A binder for this SprT-like domain-containing protein from Alphaproteobacteria faces a mixed chemical problem. The site, made of helices and a short stretch of loop, sets hydrophobic side chains beside amides and charged groups. An antibody Fv must cover the greasy surface while supplying partners for any polar groups it shields from water.

Target sequence: MTLSNLILILLIWISNNTDYQISKFDYSVNISEKKIIEEKACNGKCPIVAYFDPNVGILITKGDLEDPCHQSILLHEMIHALQFSSNKNTENAFKEMEAYSLQNLYLNQISEKKDLLKNWNLKSCRSKQYNALF

Starting Fv: VH: EVQLVQSGAEVKKPGASVKVSCKASGYTFTNSNIHWVRQAPGQGLEWIGYISVHSGSATYRRKFQGRVTMTADTSTSTVYMELSSLRSEDTAVYYCARGRVFSQAFFYWGQGTLVTVSS VL: DVQVTQSPSSLSASVGDRVTITCRSSQSDPSLLALNFLSWYLHKPGKAPQLLIYEAKTRYSGVPDRFSGSGSGTDFTLTISSLQPEDFATYYCQQPELKPWTFGQGTKVEIK

Folding the sequences together gives this model.
């Protein structure tokens, strides 16, 4: 799976699960080093693997594009991009709650498709077996 | 096991409304979008629309816009489809169906509800 | 709206025959065509439709090996390699698009 195909799949998913107009997603998605992302997002003060900035687009670390956890990280930042381009007038905490809620919905739906013995959710994706923090 | 159980057959007069229920079990109800598909006698399958249970938002095929309303009740894990201003050509078996994340395929179907519109 | 057109609309066949059904999509977006989201269903009178193939060629769990899907872009084929008595039914393809999702008009497979 290519990054461009994953972005399109996630845009279709967003259109089917939210009221966001996906035509308003006009941002680049670039692979970047974790250290660079951490500096841009929180001045190196937090361990993160992806970040959305309206002037830069989405930065995300290299990952397995077939991994549901990695896919959900990109989805989370794409929700932030759409929140920004839709001029959503809510507190940042509520924007994060929305993004996490949708990320978790995605993971739960994927769990039902692939493997009933393996449950993808925010908690399992943040476990040390994935070695990443959102 | 995933199950979609629909309400029983209905007979209506032209101009009336019908509300068909679809009760879901065997999965987390808010994880799915529930679609509605119908088949009129001698016709093929026709997609009507779907509801995102998570958001409560619904999308309808243009020909049904203004006559169809889909709602969800999370306390009962039930989706409803209401079709108003019924015509004889609305006589059909109505199915609810559940899609998945990428394929948009309907993996699970209700048993169907026959709606007959006659004078 | 994206339309999908099946061919043939009906066919007669004997048990053991190889059957092919084609589906053509009117979808013109190259990005969506690359995803190959087409699915195939079997439908018998008095029963709900049953998923056979999704994502053009992936057999659903429990579907016999005699069913196979192929194709990409706008042209797709369902093949039944050796027709069985339980395979006499109407078959539908579906090309999901963001909105609306549409089915082919159906192909009725009858006993010769």
């Amino acid at each position: 799976m290519t990054l461009s195909n994953l972005i399109l799949i996630l845009l279709i998913w967003i259109s089917n699960n939210t009221d966001y107009q996906i035509s308003k997603f006009d941002y680049s998605v670039n692979i970047s080093e974790k250290k660079i992302i951490e500096e841009k997002a929180c001045n190196g003060k937090c361990p993160i693997v992806a970040y959305f900035d309206p002037n830069v687009g989405i930065l995300i670390t290299k990952g397995d594009l077939e991994d549901p956890c990695h896919q959900s990280i990109l989805l989370h930042e794409m929700i932030h991009a759409l929140q920004f381009s839709s001029n959503k007038n809510t507190e940042n905490a509520f924007k994060e709650m929305e993004a996490y809620s949708l990320q978790n919905l995605y993971l739960n739906q994927i769990s039902e498709k692939k493997d009933l013995l393996k449950n993808w959710n925010l908690k399992s994706c943040r476990s040390k077996q994935y070695n990443a923090l959102f | 096991e995933v199950q979609l159980v629909q309400s029983g057959a209905e007979v209506k007069k032209p101009g009336a409304s019908v509300k068909v229920s679809c009760k879901a079990s065997g999965y987390t109800f808010t994880n799915s979008n529930i679609h509605w598909v119908r088949q009129a006698p001698g016709q093929g399958l026709e997609w009507i629309g779907y509801i995102s249970v998570h958001s409560g938002s619904a999308t309808y095929r243009r020909k049904f816009q203004g006559r169809v309303t889909m709602t969800a009740d999370t306390s009962t894990s039930t989706v409803y489809m209401e079709l108003s201003s019924l015509r004889s050509e609305d006589t059909a078996v109505y199915y609810c169906a559940r899609g998945r994340v990428f394929s948009q395929a309907f993996f699970y179907w209700g048993q169907g509800t026959l709606v007959t519109v006659s004078s | 709206d994206v339309q999908v057109t099946q061919s043939p609309s009906s066919l007669s066949a004997s048990v053991g025959d190889r059957v092919t059904i084609t589906c053509r999509s009117s979808q013109s977006d190259p990005s969506l065509l690359a995803l190959n989201f087409l699915s195939w269903y079997l439908h018998k009178p008095g029963k709900a439709p049953q998923l056979l193939i999704y994502e053009a060629k992936t057999r659903y769990s429990g579907v016999p090996d005699r069913f196979s899907g192929s194709g990409s872009g706008t042209d797709f084929t369902l093949t039944i390699s050796s027709l069985q008595p339980e395979d006499f039914a109407t078959y539908y393809c579906q090309q999901p698009e963001l909105k609306p999702w549409t089915f082919g008009q159906g192909t009725k497979v009858e006993i010769k």

Every complex described here is a model, and every outcome is a prediction drawn from such models, not a measurement. Binder residues are marked HC (heavy chain) or LC (light chain), and numbering runs sequentially along each chain. Each candidate is compared with its parent, the best design up to that point.

## Candidate 1

Replacing HC Phe102 with Leu is computed to be unfavorable. In the parent, this CDR-H3 ring rests against target Ile9, Tyr106 and Ile110. Leucine stays hydrophobic but lacks the broad, flat face, which may matter in this parent. The candidate cannot be placed reliably on the target, so its own contacts are unknown.

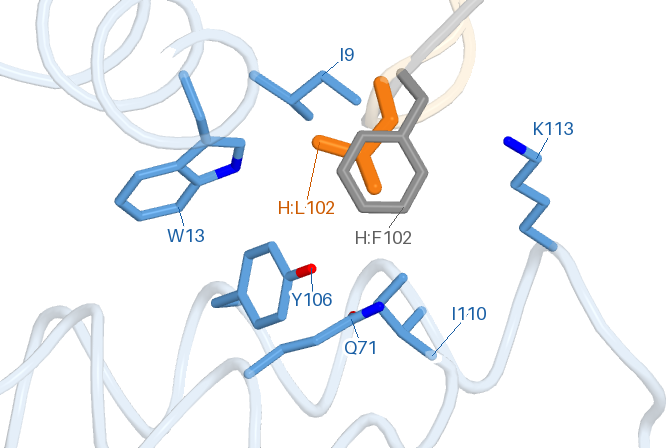
HC Phe102 to Leu, with the old side chain gray, the new one orange, and target residues including Ile9, Tyr106 and Ile110 blue. Throughout, dashed lines are the polar contacts of just the one model drawn; only those that persist from model to model count as bonds in the text.

## Candidate 2

With HC Phe102 to Met, the predicted effect is strongly negative. The ring's packing against the same hydrophobic patch gives way to an uncertain binding geometry. A flexible thioether chain may be costlier to hold in place than a ring.

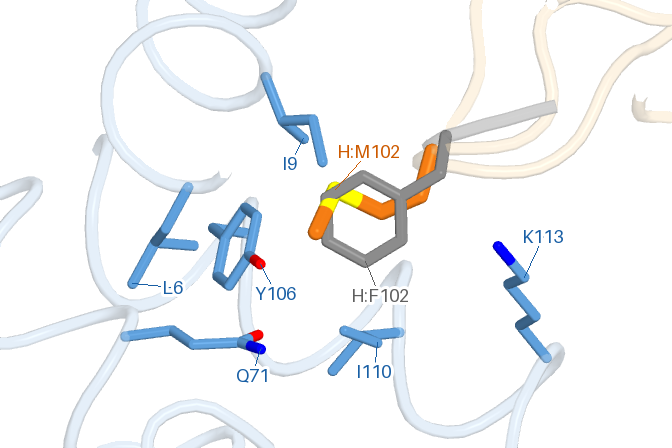
HC Phe102 to Met, near target Leu6, Ile9, Tyr106 and Ile110.

## Candidate 3

HC Arg100 to Leu is expected to give a much weaker binder. This CDR-H3 arginine only grazes target Lys113, and the leucine model is unreliable, so direct contacts do not explain the loss. Positive charge near target Glu112 may be useful.

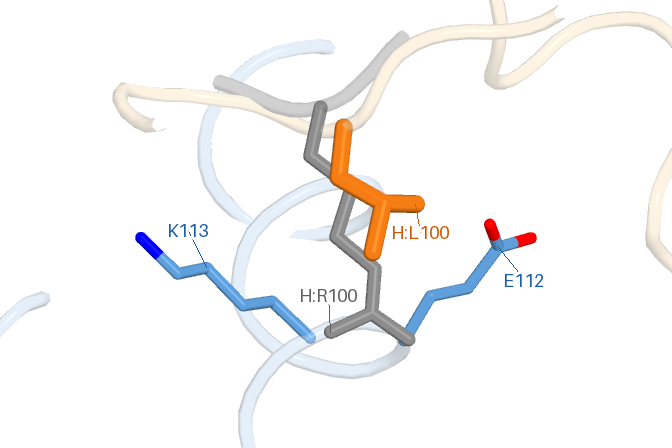
HC Arg100 to Leu, beside target Glu112 and Lys113.

## Candidate 4

Changing HC Thr28 to Asn is computed to be highly unfavorable. The CDR-H1 threonine makes marginal contact with target Glu112, and the candidate has no dependable orientation. So light a contact leaves the penalty unexplained, though losing a β-branched residue could alter the loop.

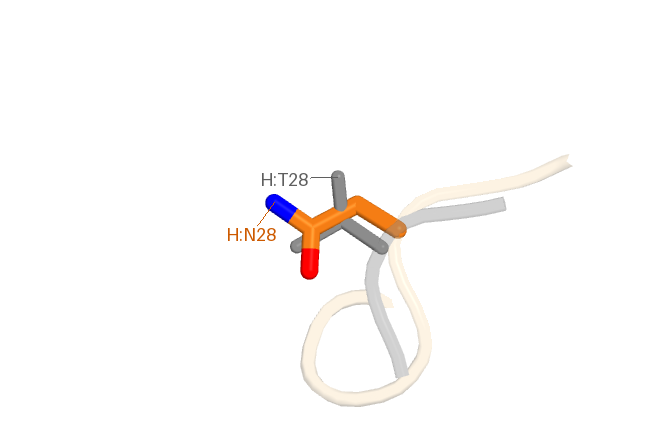
HC Thr28 to Asn, with no target residue close enough to draw.

## Candidate 5

The predicted effect of HC Phe102 to Val is strongly negative. Valine may be too short to span target Ile9, Tyr106 and Ile110 as the ring does, but its placement is uncertain. Reach cannot be the whole explanation, since the longer methionine also fares badly.

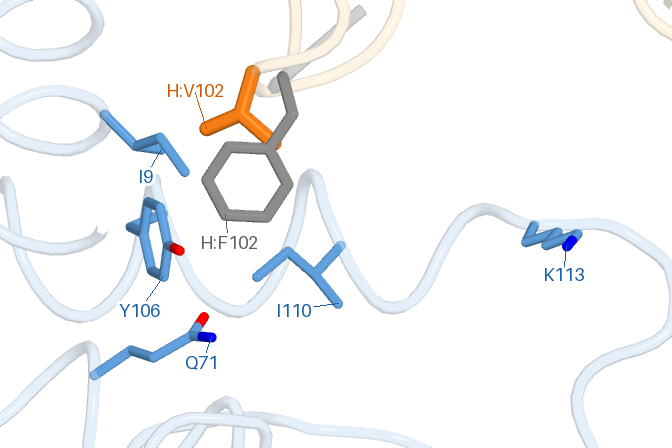
HC Phe102 to Val, with target Ile9, Tyr106 and Ile110.

## Candidate 6

A much weaker binder is expected from LC Leu35 to Phe. The CDR-L1 leucine nestles against target Asn5, Leu8 and Ile9, whereas no trustworthy arrangement emerges with phenylalanine. A rigid ring may follow this surface less well than a branched aliphatic chain.

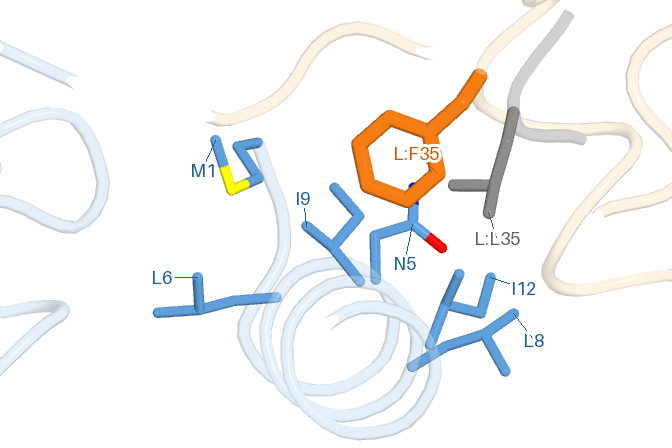
LC Leu35 to Phe, overlaid on the parent's pose near target Asn5, Leu8 and Ile9.

## Candidate 7

HC Arg100 to Gln is computed to be unfavorable. Only a glancing contact with target Lys113 is at stake, and the new geometry is unresolved. Glutamine costs less than leucine, suggesting that a polar side chain partly substitutes for the charged one.

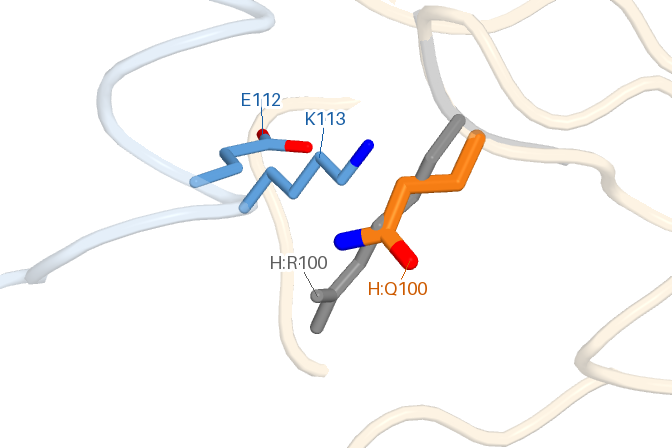
HC Arg100 to Gln, beside target Glu112 and Lys113.

## Candidate 8

For LC Leu35 to Tyr, the predicted effect is sharply negative. No well-defined contacts replace leucine's packing on target Asn5, Leu8 and Ile9. Adding a hydroxyl apparently does nothing to make a ring acceptable here. The starting Fv is still the parent.

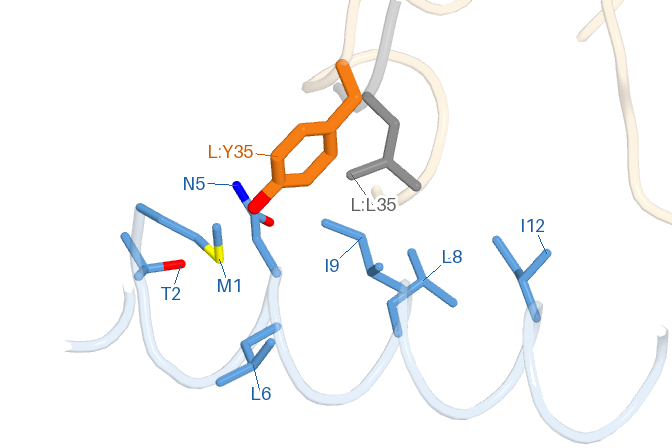
LC Leu35 to Tyr, superimposed on the parent's pose near target Asn5, Leu8 and Ile9.

## Candidate 9

Replacing HC Ser52 with Ile is computed to be favorable. The CDR-H2 serine scarcely reaches target Asn16 and Asn17, while isoleucine lies against Asn17 and Thr18. Even polar residues offer surface for packing, and the larger side chain probably fills space that serine leaves open. This candidate becomes the parent.

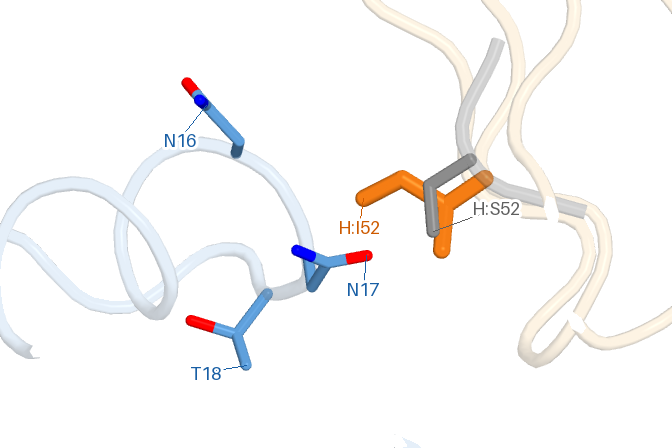
HC Ser52 to Ile, with target Asn16, Asn17 and Thr18.

## Candidate 10

LC Pro96 to Tyr is expected to give a much weaker binder. The CDR-L3 proline has no persistent target contact, and the tyrosine complex is poorly defined. Contacts offer no explanation, although this loop may struggle to accommodate a large ring.

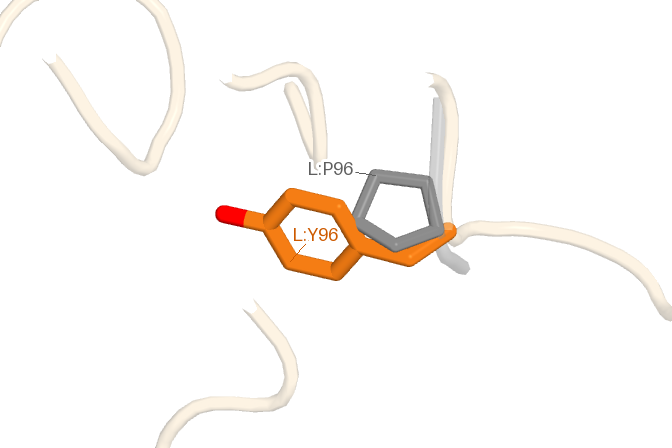
LC Pro96 to Tyr, laid onto the parent's pose, with no target residue near enough to show.

## Candidate 11

HC Asn31 to Val has a negative predicted effect. In the parent, this CDR-H1 asparagine contacts target Asn108 and Glu112 and hydrogen-bonds to the latter. Valine keeps a backbone hydrogen bond to target Gln109 and packs against Leu105 and Asn108, but its side chain cannot donate to a carboxylate. Losing the Glu112 bond is the likely cost.

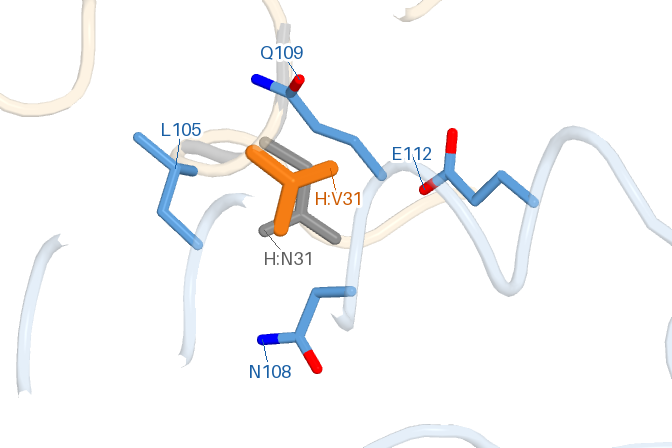
HC Asn31 to Val, among target Leu105, Asn108, Gln109 and Glu112.

## Candidate 12

A stronger binder is expected from LC Pro100 to Ser. Neither residue holds a contact with the target, but the neighbors change: LC Leu98 now meets target Ile22, and LC Lys99 hydrogen-bonds to the backbone of target Thr18. Farther away, target Glu112 gains a hydrogen bond from HC Thr28 and loses its salt bridge with HC Arg98. Removing proline's backbone constraint plausibly lets CDR-L3 settle differently. The replacement is carried forward alongside HC Ile52.

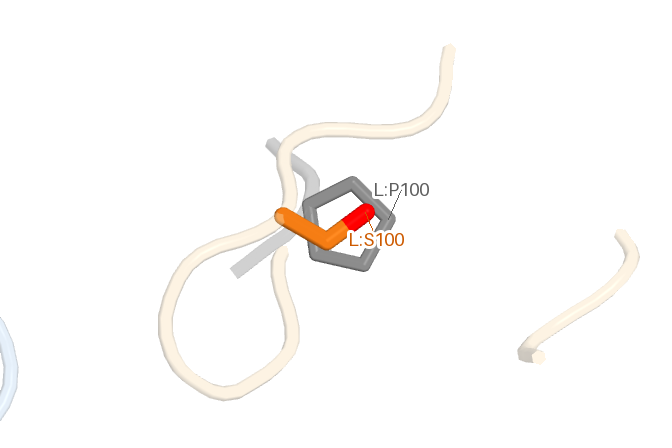
LC Pro100 to Ser, with no target residue within drawing range.

## Candidate 13

LC Leu35 to Trp is computed to be unfavorable. Leucine in this parent touches only target Leu8, whereas tryptophan also covers Asn5 and Ile9. Elsewhere, HC Phe102 gains target Trp13, LC Leu98 gains target Ile12, and target Glu112 trades its HC Thr28 bond for the HC Arg98 salt bridge. More contact need not mean a better fit: the indole may shift the interface unhelpfully.

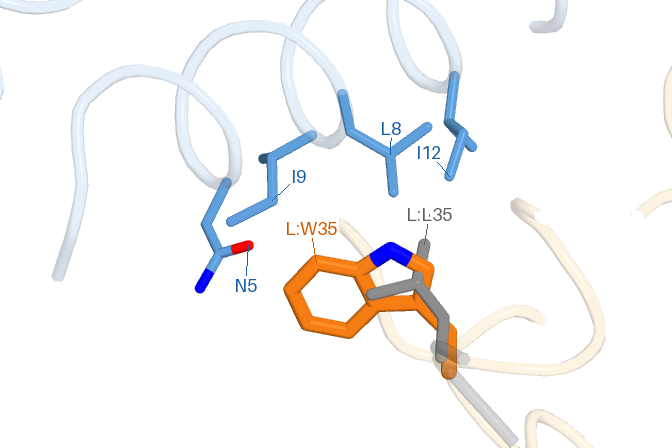
LC Leu35 to Trp, against target Asn5, Leu8, Ile9 and Ile12.

## Candidate 14

The predicted effect of HC Phe102 to Gly is roughly neutral. Packing on target Ile9, Tyr106 and Ile110 disappears, HC Asn31 leaves target Asn108, and LC Leu98 picks up target Ile12. These contacts do not readily explain the tolerance. Perhaps this parent depends less on the ring than the starting Fv does, or glycine avoids the cost of an ill-fitting side chain. Phenylalanine stays.

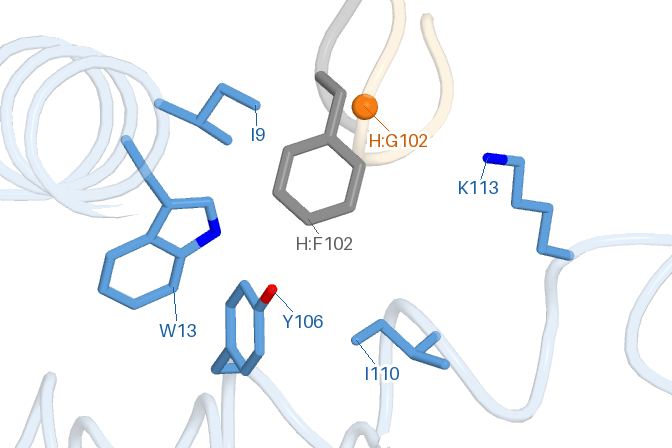
HC Phe102 to Gly, near target Ile9, Trp13, Tyr106 and Ile110.

## Candidate 15

With LC Leu32 to Tyr, binding is expected to be about the same. Either CDR-L1 side chain leans on target Ile12, although LC Ser31 loses contact with target Leu8 in the candidate. The ring seems to do much the same job as leucine, and the parent is retained.

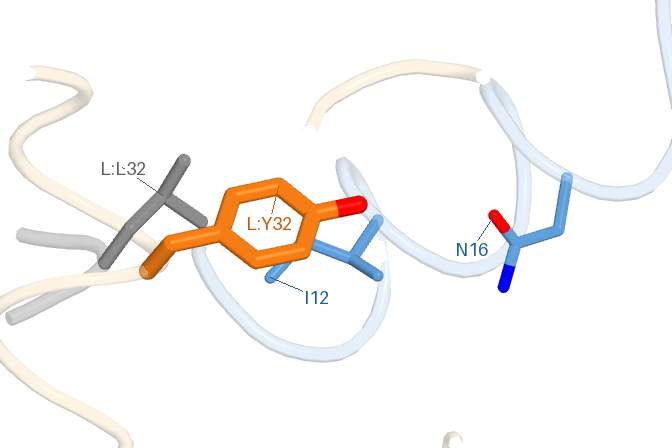
LC Leu32 to Tyr, beside target Ile12 and Asn16.

## Candidate 16

Changing LC Trp101 to Thr is computed to be about neutral. Threonine gives up the indole's packing on target Asn16, while LC Leu98, also in CDR-L3, gains contact with target Ser15. The two changes may offset each other. Tryptophan is kept.

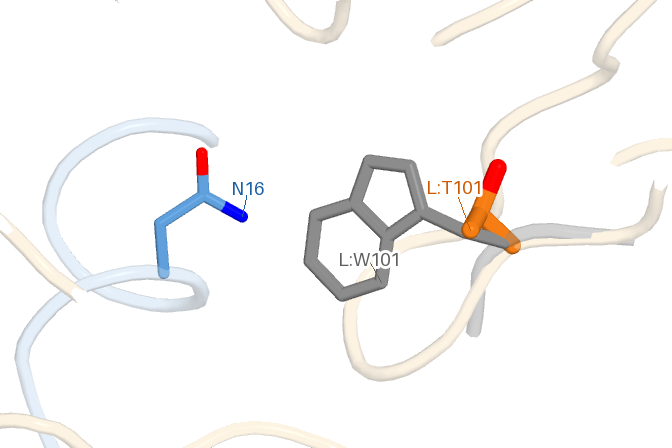
LC Trp101 to Thr, next to target Asn16.

## Candidate 17

LC Pro96 to Tyr, made in the current parent, has a positive predicted effect. Where proline makes no lasting contact, tyrosine packs against target Ile12 and Asn16 and hydrogen-bonds to Asn16, though HC Asn31 loses its contact with target Asn108. A ring bearing a hydroxyl suits this boundary between hydrophobic and polar surface. The sequence differs from candidate 10 only by LC Ser100, which may free the loop to position the tyrosine. The replacement is kept.

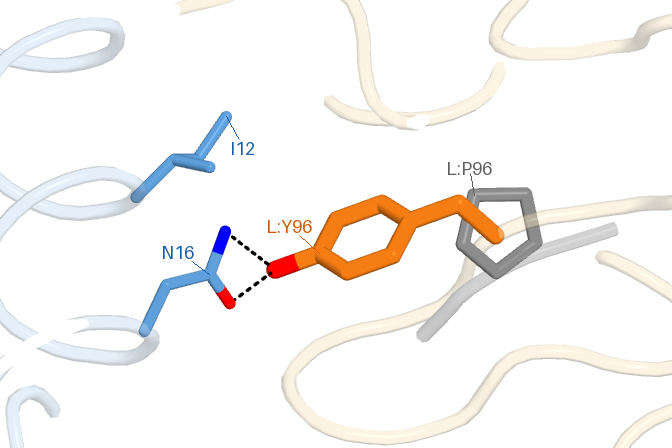
LC Pro96 to Tyr, with target Ile12 and Asn16.

## The resulting design

Candidate 17 is the best overall, combining HC Ser52 to Ile, LC Pro100 to Ser and LC Pro96 to Tyr. It is expected to be a much stronger binder than the starting Fv, and its interface is modeled with confidence.

Final Fv: VH: EVQLVQSGAEVKKPGASVKVSCKASGYTFTNSNIHWVRQAPGQGLEWIGYIIVHSGSATYRRKFQGRVTMTADTSTSTVYMELSSLRSEDTAVYYCARGRVFSQAFFYWGQGTLVTVSS VL: DVQVTQSPSSLSASVGDRVTITCRSSQSDPSLLALNFLSWYLHKPGKAPQLLIYEAKTRYSGVPDRFSGSGSGTDFTLTISSLQPEDFATYYCQQYELKSWTFGQGTKVEIK

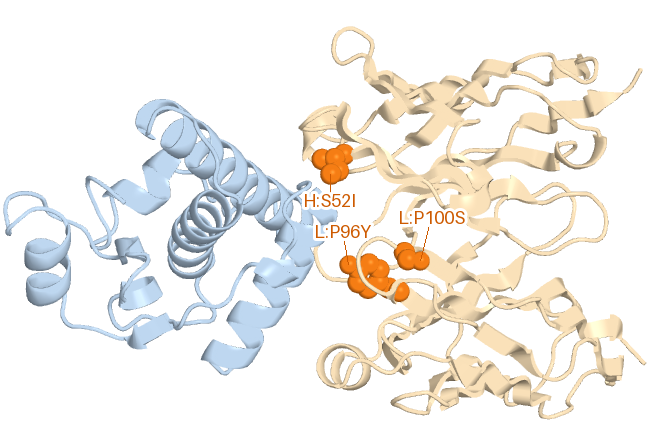
The final complex, with the target pale blue, the binder pale orange and the side chains that differ from the start as orange spheres.

Around target Asn16 to Asp19, the predictions favor packing combined with hydrogen bonds. This calls for a hydrophobic side chain like isoleucine at HC 52 and tyrosine at LC 96, the latter together with serine at LC 100. HC Asn33, Tyr50, Ser57 and Gln104 supply further hydrogen bonds, and LC Lys99 forms a salt bridge with target Asp19.

Near target Glu112, they favor polar residues: HC Thr28 and Asn31 as hydrogen-bond partners, and arginine at HC 100. The hydrophobic surface is met by LC Leu35 on target Leu8, leucine or tyrosine at LC 32 on target Ile12, and HC Phe102 on target Ile9, Tyr106 and Ile110, although glycine is tolerated there in a later parent.

The predictions argue against aromatic rings at LC 35, valine at HC 31, asparagine at HC 28, leucine or glutamine at HC 100 and, at least in the starting Fv, leucine, methionine or valine at HC 102. They also disfavor LC Tyr96 while LC Pro100 remains, so these two loop positions are best chosen together.